# Editing a nanobody against a melon retrotransposon protein

The target is a retrotransposon protein from Cucumis melo var. makuwa, or possibly one domain of it: MKLKGKMDETEPMTETNGTVTDRSKYKKLEMPMFLGENPESWVYRAEHFFEINNLPESEKVKVAVVSFGQDEVDWYRWSHNRKKVESWEDLKSRMFEFFQTRDKRV

The starting binder is a nanobody (VHH), numbered sequentially along its chain: DVQLVESGGGVVQPGGSLRLSCVASGYISSFFVMGWYRQAPGKEREKVAHIFREGGTDYADSAKGRFTISRDESKNTVYLQMNSLRPEDTAAYYCRARRFGSSQEYWGQGTLVTVSS

The two are predicted to dock like this:
């Protein structure tokens, strides 16, 4: 006659949520989308993402481009077709040169 | 606010040429991308061509080799030269622009191109 009874299997998972939580933590740490604004700030966040996820150099450009908006992907395609993007440092340089706002009014 | 005004549409025979113009009310150097889209009745709007501030271009496969996008900053205008036109190019053509750092799109009201056999 006790009423401690919440004893069915619906509950409380005290088991290792850690494994699922660990995957959820990494999935919730998504790269922000690049929409052509503040490339230095976006790159800072992208590099933090690469470091947290231990991303190898060979995948950095691919992952970055997946996070571009559609117009930015079109820009990347044009840029890459003229001269192959060889590294993350190369992509960063092109992004800074092209997307830094120099003339955004009027 | 940015206004985009297209002109140059019309009726032309297959194999003919037209040049579309899109005049912007602001300086076109302030846009990351400008371009042309088209929509035939009953179909989805599709990209035709983009031009980026520094002159780079990107074309849909249906436009490559026949259409050329260009710009003239002194006239604040983007052009689409359309050669070797075909009946399937019949559509309303829309100018589109987007400023750096913004997802806000600006669209013109469109200009109609009809390629009649």

The site combines acidic and aromatic residues on the target's helices with neighboring loops. Binder R96 and R98, in CDR3, face target D71 and E72, while binder K47 and H50 meet target D74. Binder F32, F52 and F100 gather around target F98. Nothing here has been measured: all structures and effects on binding are computed.

Each design edits the best sequence so far, called the parent sequence, and is compared with it.

## Design 1: R98->S

Computationally, the binder carrying R98->S binds less well than the parent sequence. In the parent, this CDR3 arginine forms salt bridges with target D71 and E72 and a hydrogen bond to the backbone of target L35. The variant cannot be placed reliably, probably because serine has neither the charge nor the reach to join these groups. The edit is dropped.

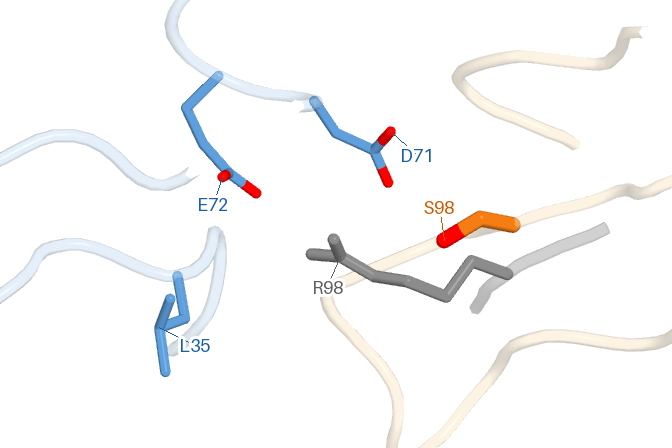
R98->S near target L35, D71 and E72, with the old side chain gray, the new one orange and target residues blue. Each close-up shows one of several predicted models, with close polar atoms joined by dashes; some don't hold up in repeat predictions, and the text doesn't count them.

## Design 2: F32->W

If the binder acquires F32->W in CDR1, the complex is predicted to be more stable. Tryptophan lies against the same target residues as phenylalanine: D71, E72, F98 and F99. Binder F52 also gains contact with target W78. The larger ring plausibly fills the space more completely, and this design becomes the parent sequence.

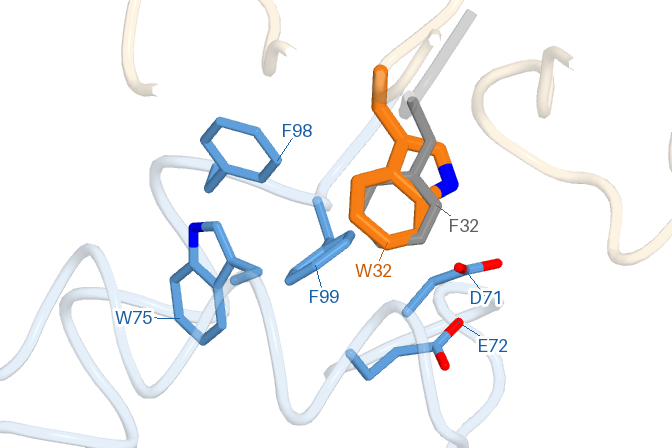
F32->W among target D71, E72, W75, F98 and F99.

## Design 3: F52->R, T57->K and R98->T

As a result of F52->R, T57->K and R98->T, predicted affinity falls sharply. In the parent's CDR2, F52 rests on target D74, W75 and W78, while T57 only grazes W78. The variant gives up both that aromatic ring and the charge of binder R98, and it has no dependable binding geometry. The loss cannot be assigned to any one edit, and none is kept.

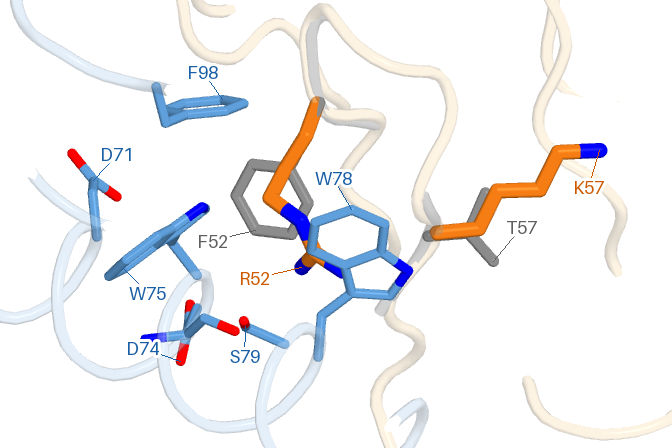
F52->R and T57->K, with the variant laid onto the parent's pose, near target D74, W75, W78 and F98.

## Design 4: R98->Y

In the model, the binder carrying R98->Y compares very unfavorably with the parent sequence. Its position on the target is uncertain. Tyrosine is large and can donate a hydrogen bond, but it is neutral, so bulk appears to be no substitute for arginine's pairing with target D71 and E72. Arginine stays.

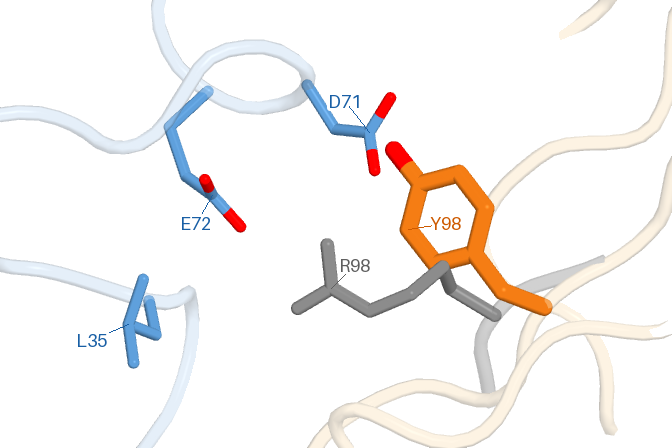
R98->Y beside target L35, D71 and E72.

## Design 5: E54->N

With E54->N in CDR2, the complex is expected to be about as stable as before. Glutamate has no consistent partner in the parent, whereas asparagine settles against target W78 and F98. Binder R53 also comes to lie on target F98 and hydrogen-bonds to its backbone. These added contacts bring no clear benefit, and the parent is unchanged.

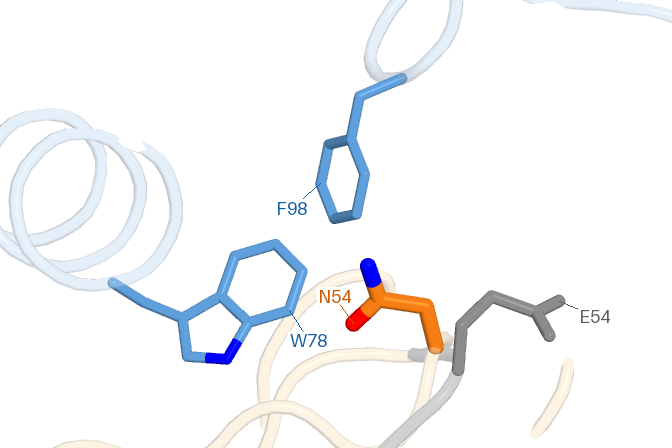
E54->N next to target W78 and F98.

## Design 6: R53->F, T57->V and F100->W

After R53->F, T57->V and F100->W, predicted affinity holds roughly level. Binder R53 lies against the like-charged target R105, and its replacement merely brushes target F98. Valine at 57 skims target W78 as threonine does, and either ring at 100 in CDR3 meets target F98. Relief of repulsion could be offsetting a cost elsewhere, but this design cannot separate the effects. The edits are set aside.

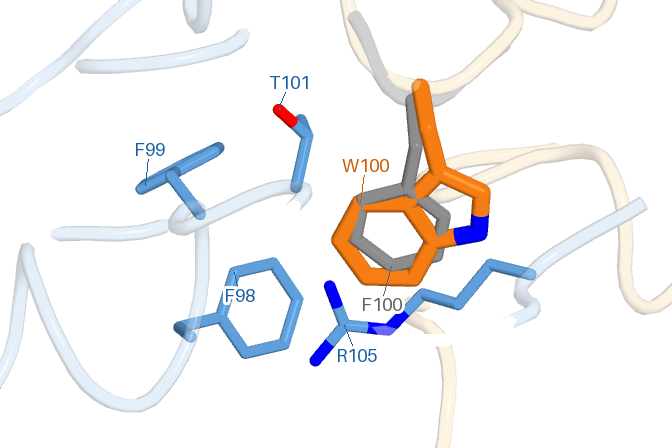
F100->W with target F98, F99, T101 and R105.

## Design 7: W32->V

Computationally, the binder carrying W32->V binds far less well than the parent sequence. Valine still touches target F98 and F99 but no longer reaches D71 or E72. Binder F100 gains target F99, while binder F52 loses target W78. The order of tryptophan, then phenylalanine, then valine suggests that this position needs a broad side chain spanning the acidic and aromatic groups. W32 is retained.

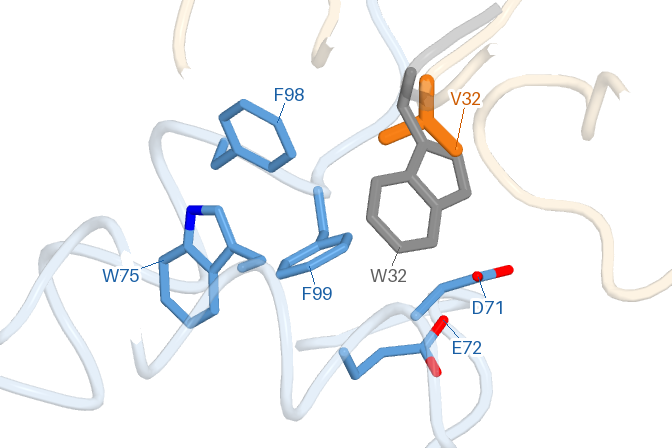
W32->V among target D71, E72, W75, F98 and F99.

## Design 8: S102->I

If the binder acquires S102->I in CDR3, predicted stability is essentially unchanged. Serine has only glancing contact with target L35 and E37, and isoleucine only with E37. Binder V33 loses contact with target D71 at no evident cost. Position 102 seems too peripheral for a hydrophobic group to find much to bury, and the edit is not adopted.

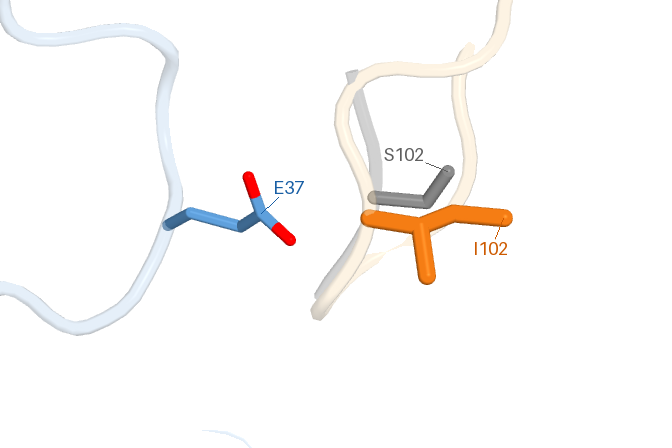
S102->I near target E37.

## Design 9: F100->W

As a result of F100->W alone, predicted affinity decreases. Phenylalanine rests on target F98, but tryptophan finds no lasting contact. Binder S103 also loses its contact with target L35 and its backbone hydrogen bond to E37, although binder R53 gains target F98 and a hydrogen bond to T101. The larger ring may unsettle CDR3, a cost that the accompanying edits in design 6 may have masked. F100 stays.

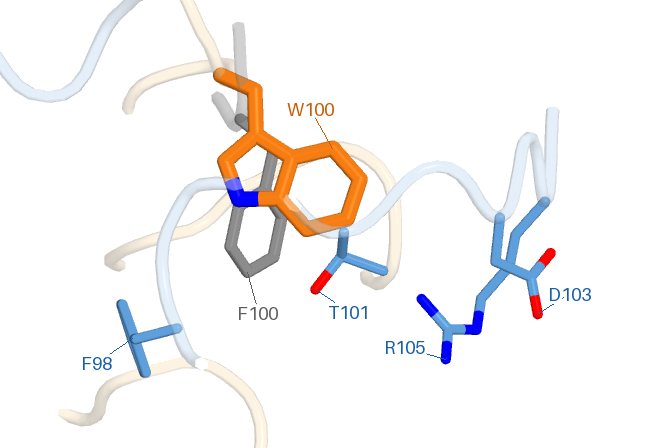
F100->W with target F98, T101, D103 and R105.

## Design 10: S29->N, R53->A and E54->N

In the model, the binder carrying S29->N, R53->A and E54->N compares favorably with the parent sequence. Neither residue at 29 in CDR1 engages the target consistently. Alanine at 53 removes the positive charge beside target R105 and sits against target F98, while N54 meets target W78 and F98. Binder V33 loses target D71.

Because E54->N alone makes little difference, the gain probably involves another edit or the combination. Reduced repulsion at 53 is a reasonable but unproven explanation. All three edits enter the parent sequence.

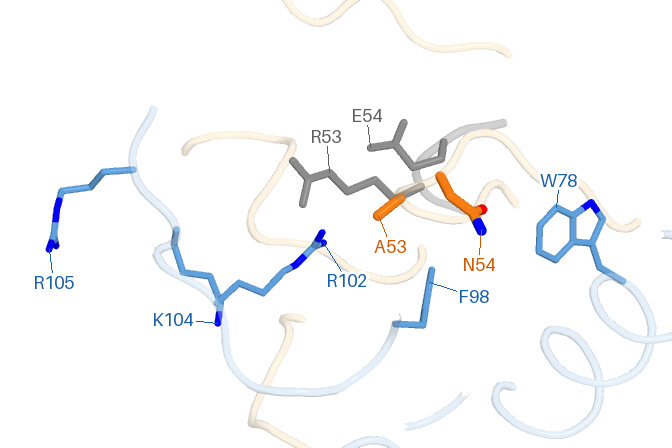
R53->A and E54->N near target W78, F98, R102, K104 and R105.

## Design 11: G56->N

With G56->N in CDR2, the complex is predicted to be much less stable. Asparagine presses against target W78, which glycine hardly reaches. However, binder F52 loses W78, and binder H50 loses its hydrogen bond to target D74. A side chain here may crowd its neighbors out of place, or the loop may need glycine's backbone freedom. The edit is discarded.

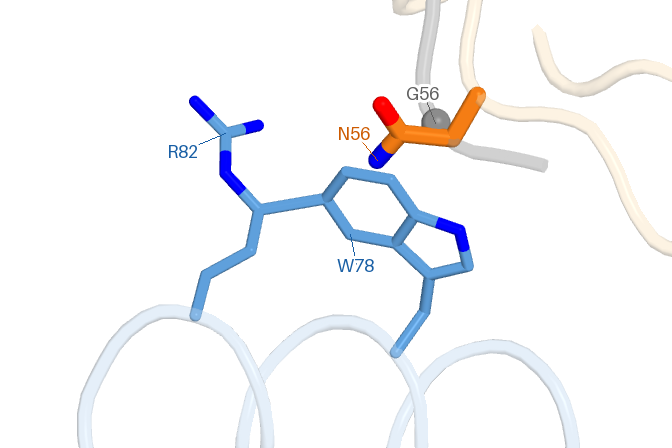
G56->N near target W78 and R82.

## Design 12: F52->R

After F52->R, predicted affinity drops steeply. The parent's phenylalanine nestles among target D74, W75, W78 and F98, whereas the variant has no well-defined placement. Arginine could in principle pair with D74, but these largely aromatic surroundings seem to suit a nonpolar ring much better. F52 is kept.

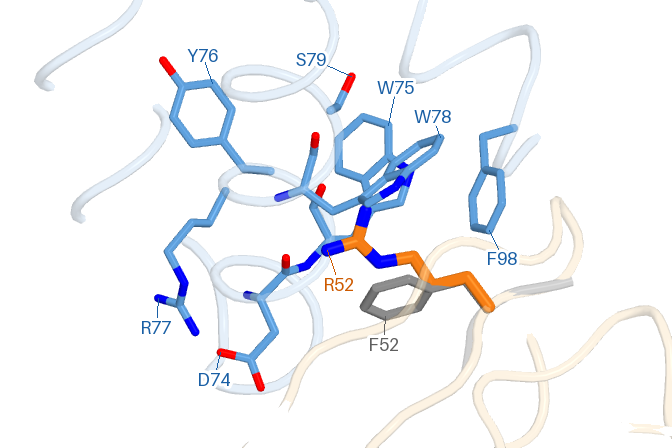
F52->R, with the variant laid onto the parent's pose, among target D74, W75, W78 and F98.

## Design 13: F100->V

Computationally, the binder carrying F100->V binds much less well than the parent sequence. Here phenylalanine contacts target F98, F99, R102 and K104, but valine keeps only R102. Binder A53 also loses target F98. Valine appears too short to reach the aromatic patch, and since tryptophan alone also fares worse, phenylalanine seems the closest fit. It remains in place.

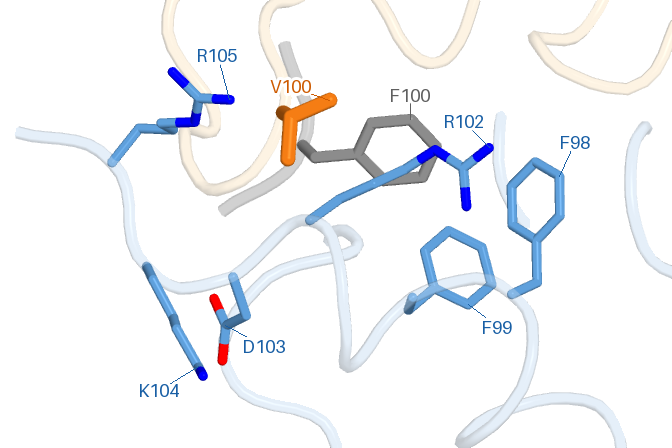
F100->V near target F98, F99, R102 and K104.

## Design 14: F52->K

If the binder acquires F52->K, the complex is expected to be far less stable. As with arginine, no reliable arrangement emerges to replace the ring's contacts with target D74, W75, W78 and F98. Lysine lacks a flat face, and burying its charge is probably costly even near an aspartate. The parent is unchanged.

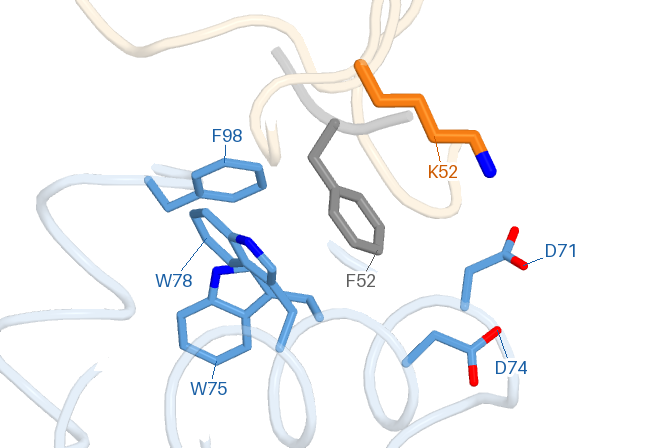
F52->K with target D71, D74, W75, W78 and F98.

## Design 15: S102->M

With S102->M, predicted affinity stays about the same. Methionine, like serine, only skirts target L35 and E37. Together with the isoleucine result, this suggests a tolerant position at the rim of the interface. The edit is not carried forward.

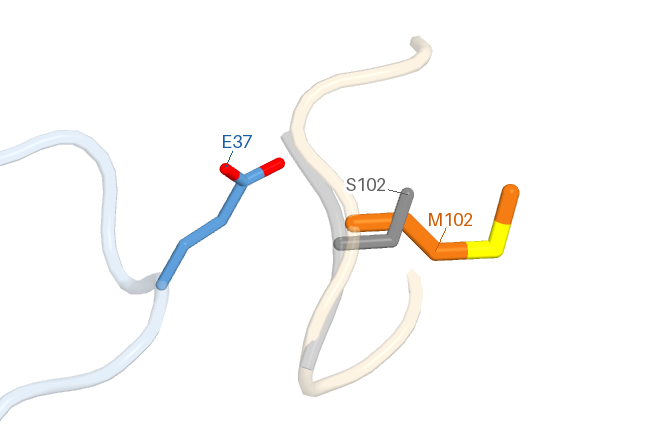
S102->M near target E37.

## Design 16: N54->L

In the model, the binder carrying N54->L compares unfavorably with the parent sequence. Asparagine lies against target W78 and F98, but leucine holds neither steadily, despite being more hydrophobic. Its shape may suit this loop poorly. Lost contact is an incomplete explanation, since glutamate also lacks these contacts yet performs like asparagine in design 5. N54 stays.

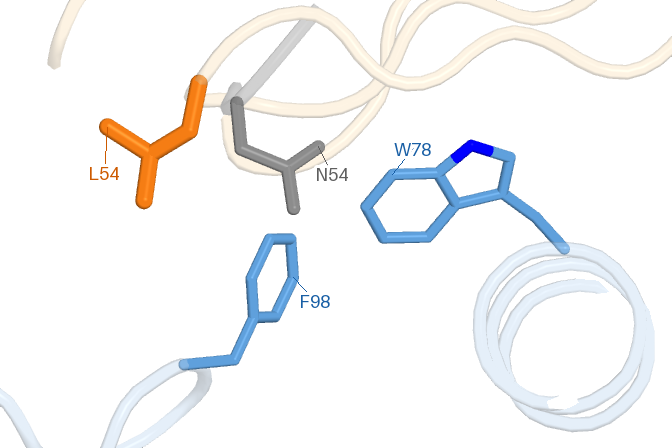
N54->L next to target W78 and F98.

## Design 17: D58->T

With D58->T in CDR2, the complex is predicted to be more stable. Aspartate forms a salt bridge with target R77 but also lies against the like-charged target D74. Threonine gives up the salt bridge, hydrogen-bonds to D74 and fits against both D74 and target W78. Binder K47, in the framework, is also no longer close to the positive R77. Trading repulsion for a hydrogen bond apparently outweighs the lost ion pair, and this design becomes the parent sequence.

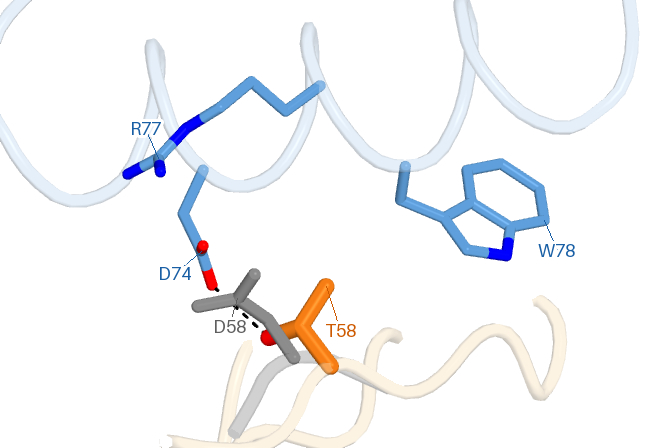
D58->T with target D74, R77 and W78.

## Design 18: G56->T, S102->T and S103->L

As a result of G56->T, S102->T and S103->L, predicted affinity falls greatly. Threonine at 56 meets target W78 and F98, and threonine at 102 remains marginal. Leucine at 103 keeps contact with target L35 but lacks the parent's backbone hydrogen bond to E37.

The binder also shifts on the target. Its V33 and R98 come to rest on target D71, and its G101 forms a backbone hydrogen bond with target L35. Meanwhile, binder W32 loses target D71 and E72, and binder F52 loses target W78. The resemblance to design 11 makes position 56 a suspect, though its effect is not isolated. No edit is kept.

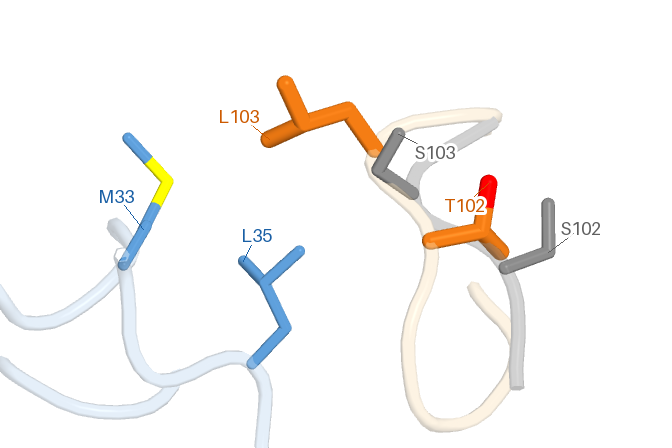
S103->L and S102->T, with the old binder laid onto the new pose, near target M33 and L35.

## Design 19: R98->Y

Computationally, R98->Y on the current parent sequence gives a far weaker binder. Tyrosine lies against target D71, but the salt bridges with D71 and E72 and the hydrogen bond to target L35 are gone. Binder F100 gains target F99, which evidently does not compensate. The edits adopted since design 4 do not seem to relieve the need for arginine, and R98 stays.

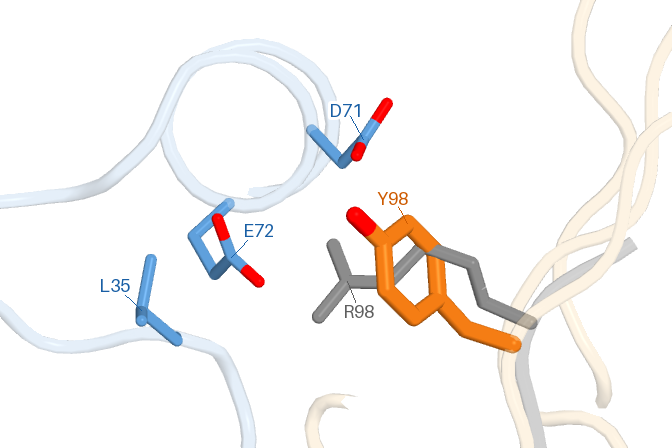
R98->Y beside target L35, D71 and E72.

## What the target wants from a binder

The best sequence is design 17, which carries S29->N, F32->W, R53->A, E54->N and D58->T: DVQLVESGGGVVQPGGSLRLSCVASGYINSFWVMGWYRQAPGKEREKVAHIFANGGTTYADSAKGRFTISRDESKNTVYLQMNSLRPEDTAAYYCRARRFGSSQEYWGQGTLVTVSS

It is predicted to bind far better than the starting nanobody, and its interface is modelled with confidence.

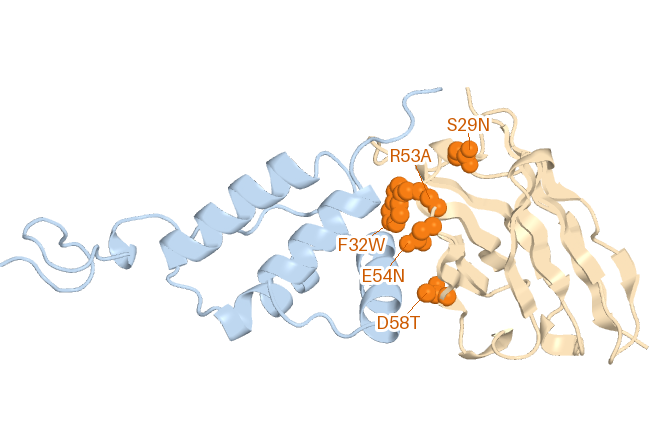
The whole final complex, with the target pale blue, the binder pale orange and side chains that differ from the start as orange spheres.

The predictions favor aromatic rings of the right size around target F98. Tryptophan at binder position 32 spans target D71, E72, F98 and F99. Phenylalanine suits position 52, against target D74, W75 and W78, and also position 100, where a larger or smaller side chain alone does worse.

They also favor matching the target's acidic groups. Binder R98 links target D71 and E72 to the L35 backbone, and every design lacking it fares worse. Binder T58 offers target D74 a hydroxyl in place of a competing charge. Binder R96 pairs with target D71, and binder K47 and H50 with D74, though these three positions are untested.

At the edges, the preferred binder has A53 and N54 against target F98 and S103 against target L35 and E37, with their individual contributions unresolved. Position 102 tolerates isoleucine or methionine without gain. The changes to avoid, on these predictions, are positive charge at 52, valine at 32 or 100, leucine at 54, loss of arginine at 98 and a side chain at 56, where a new contact comes at the expense of established ones.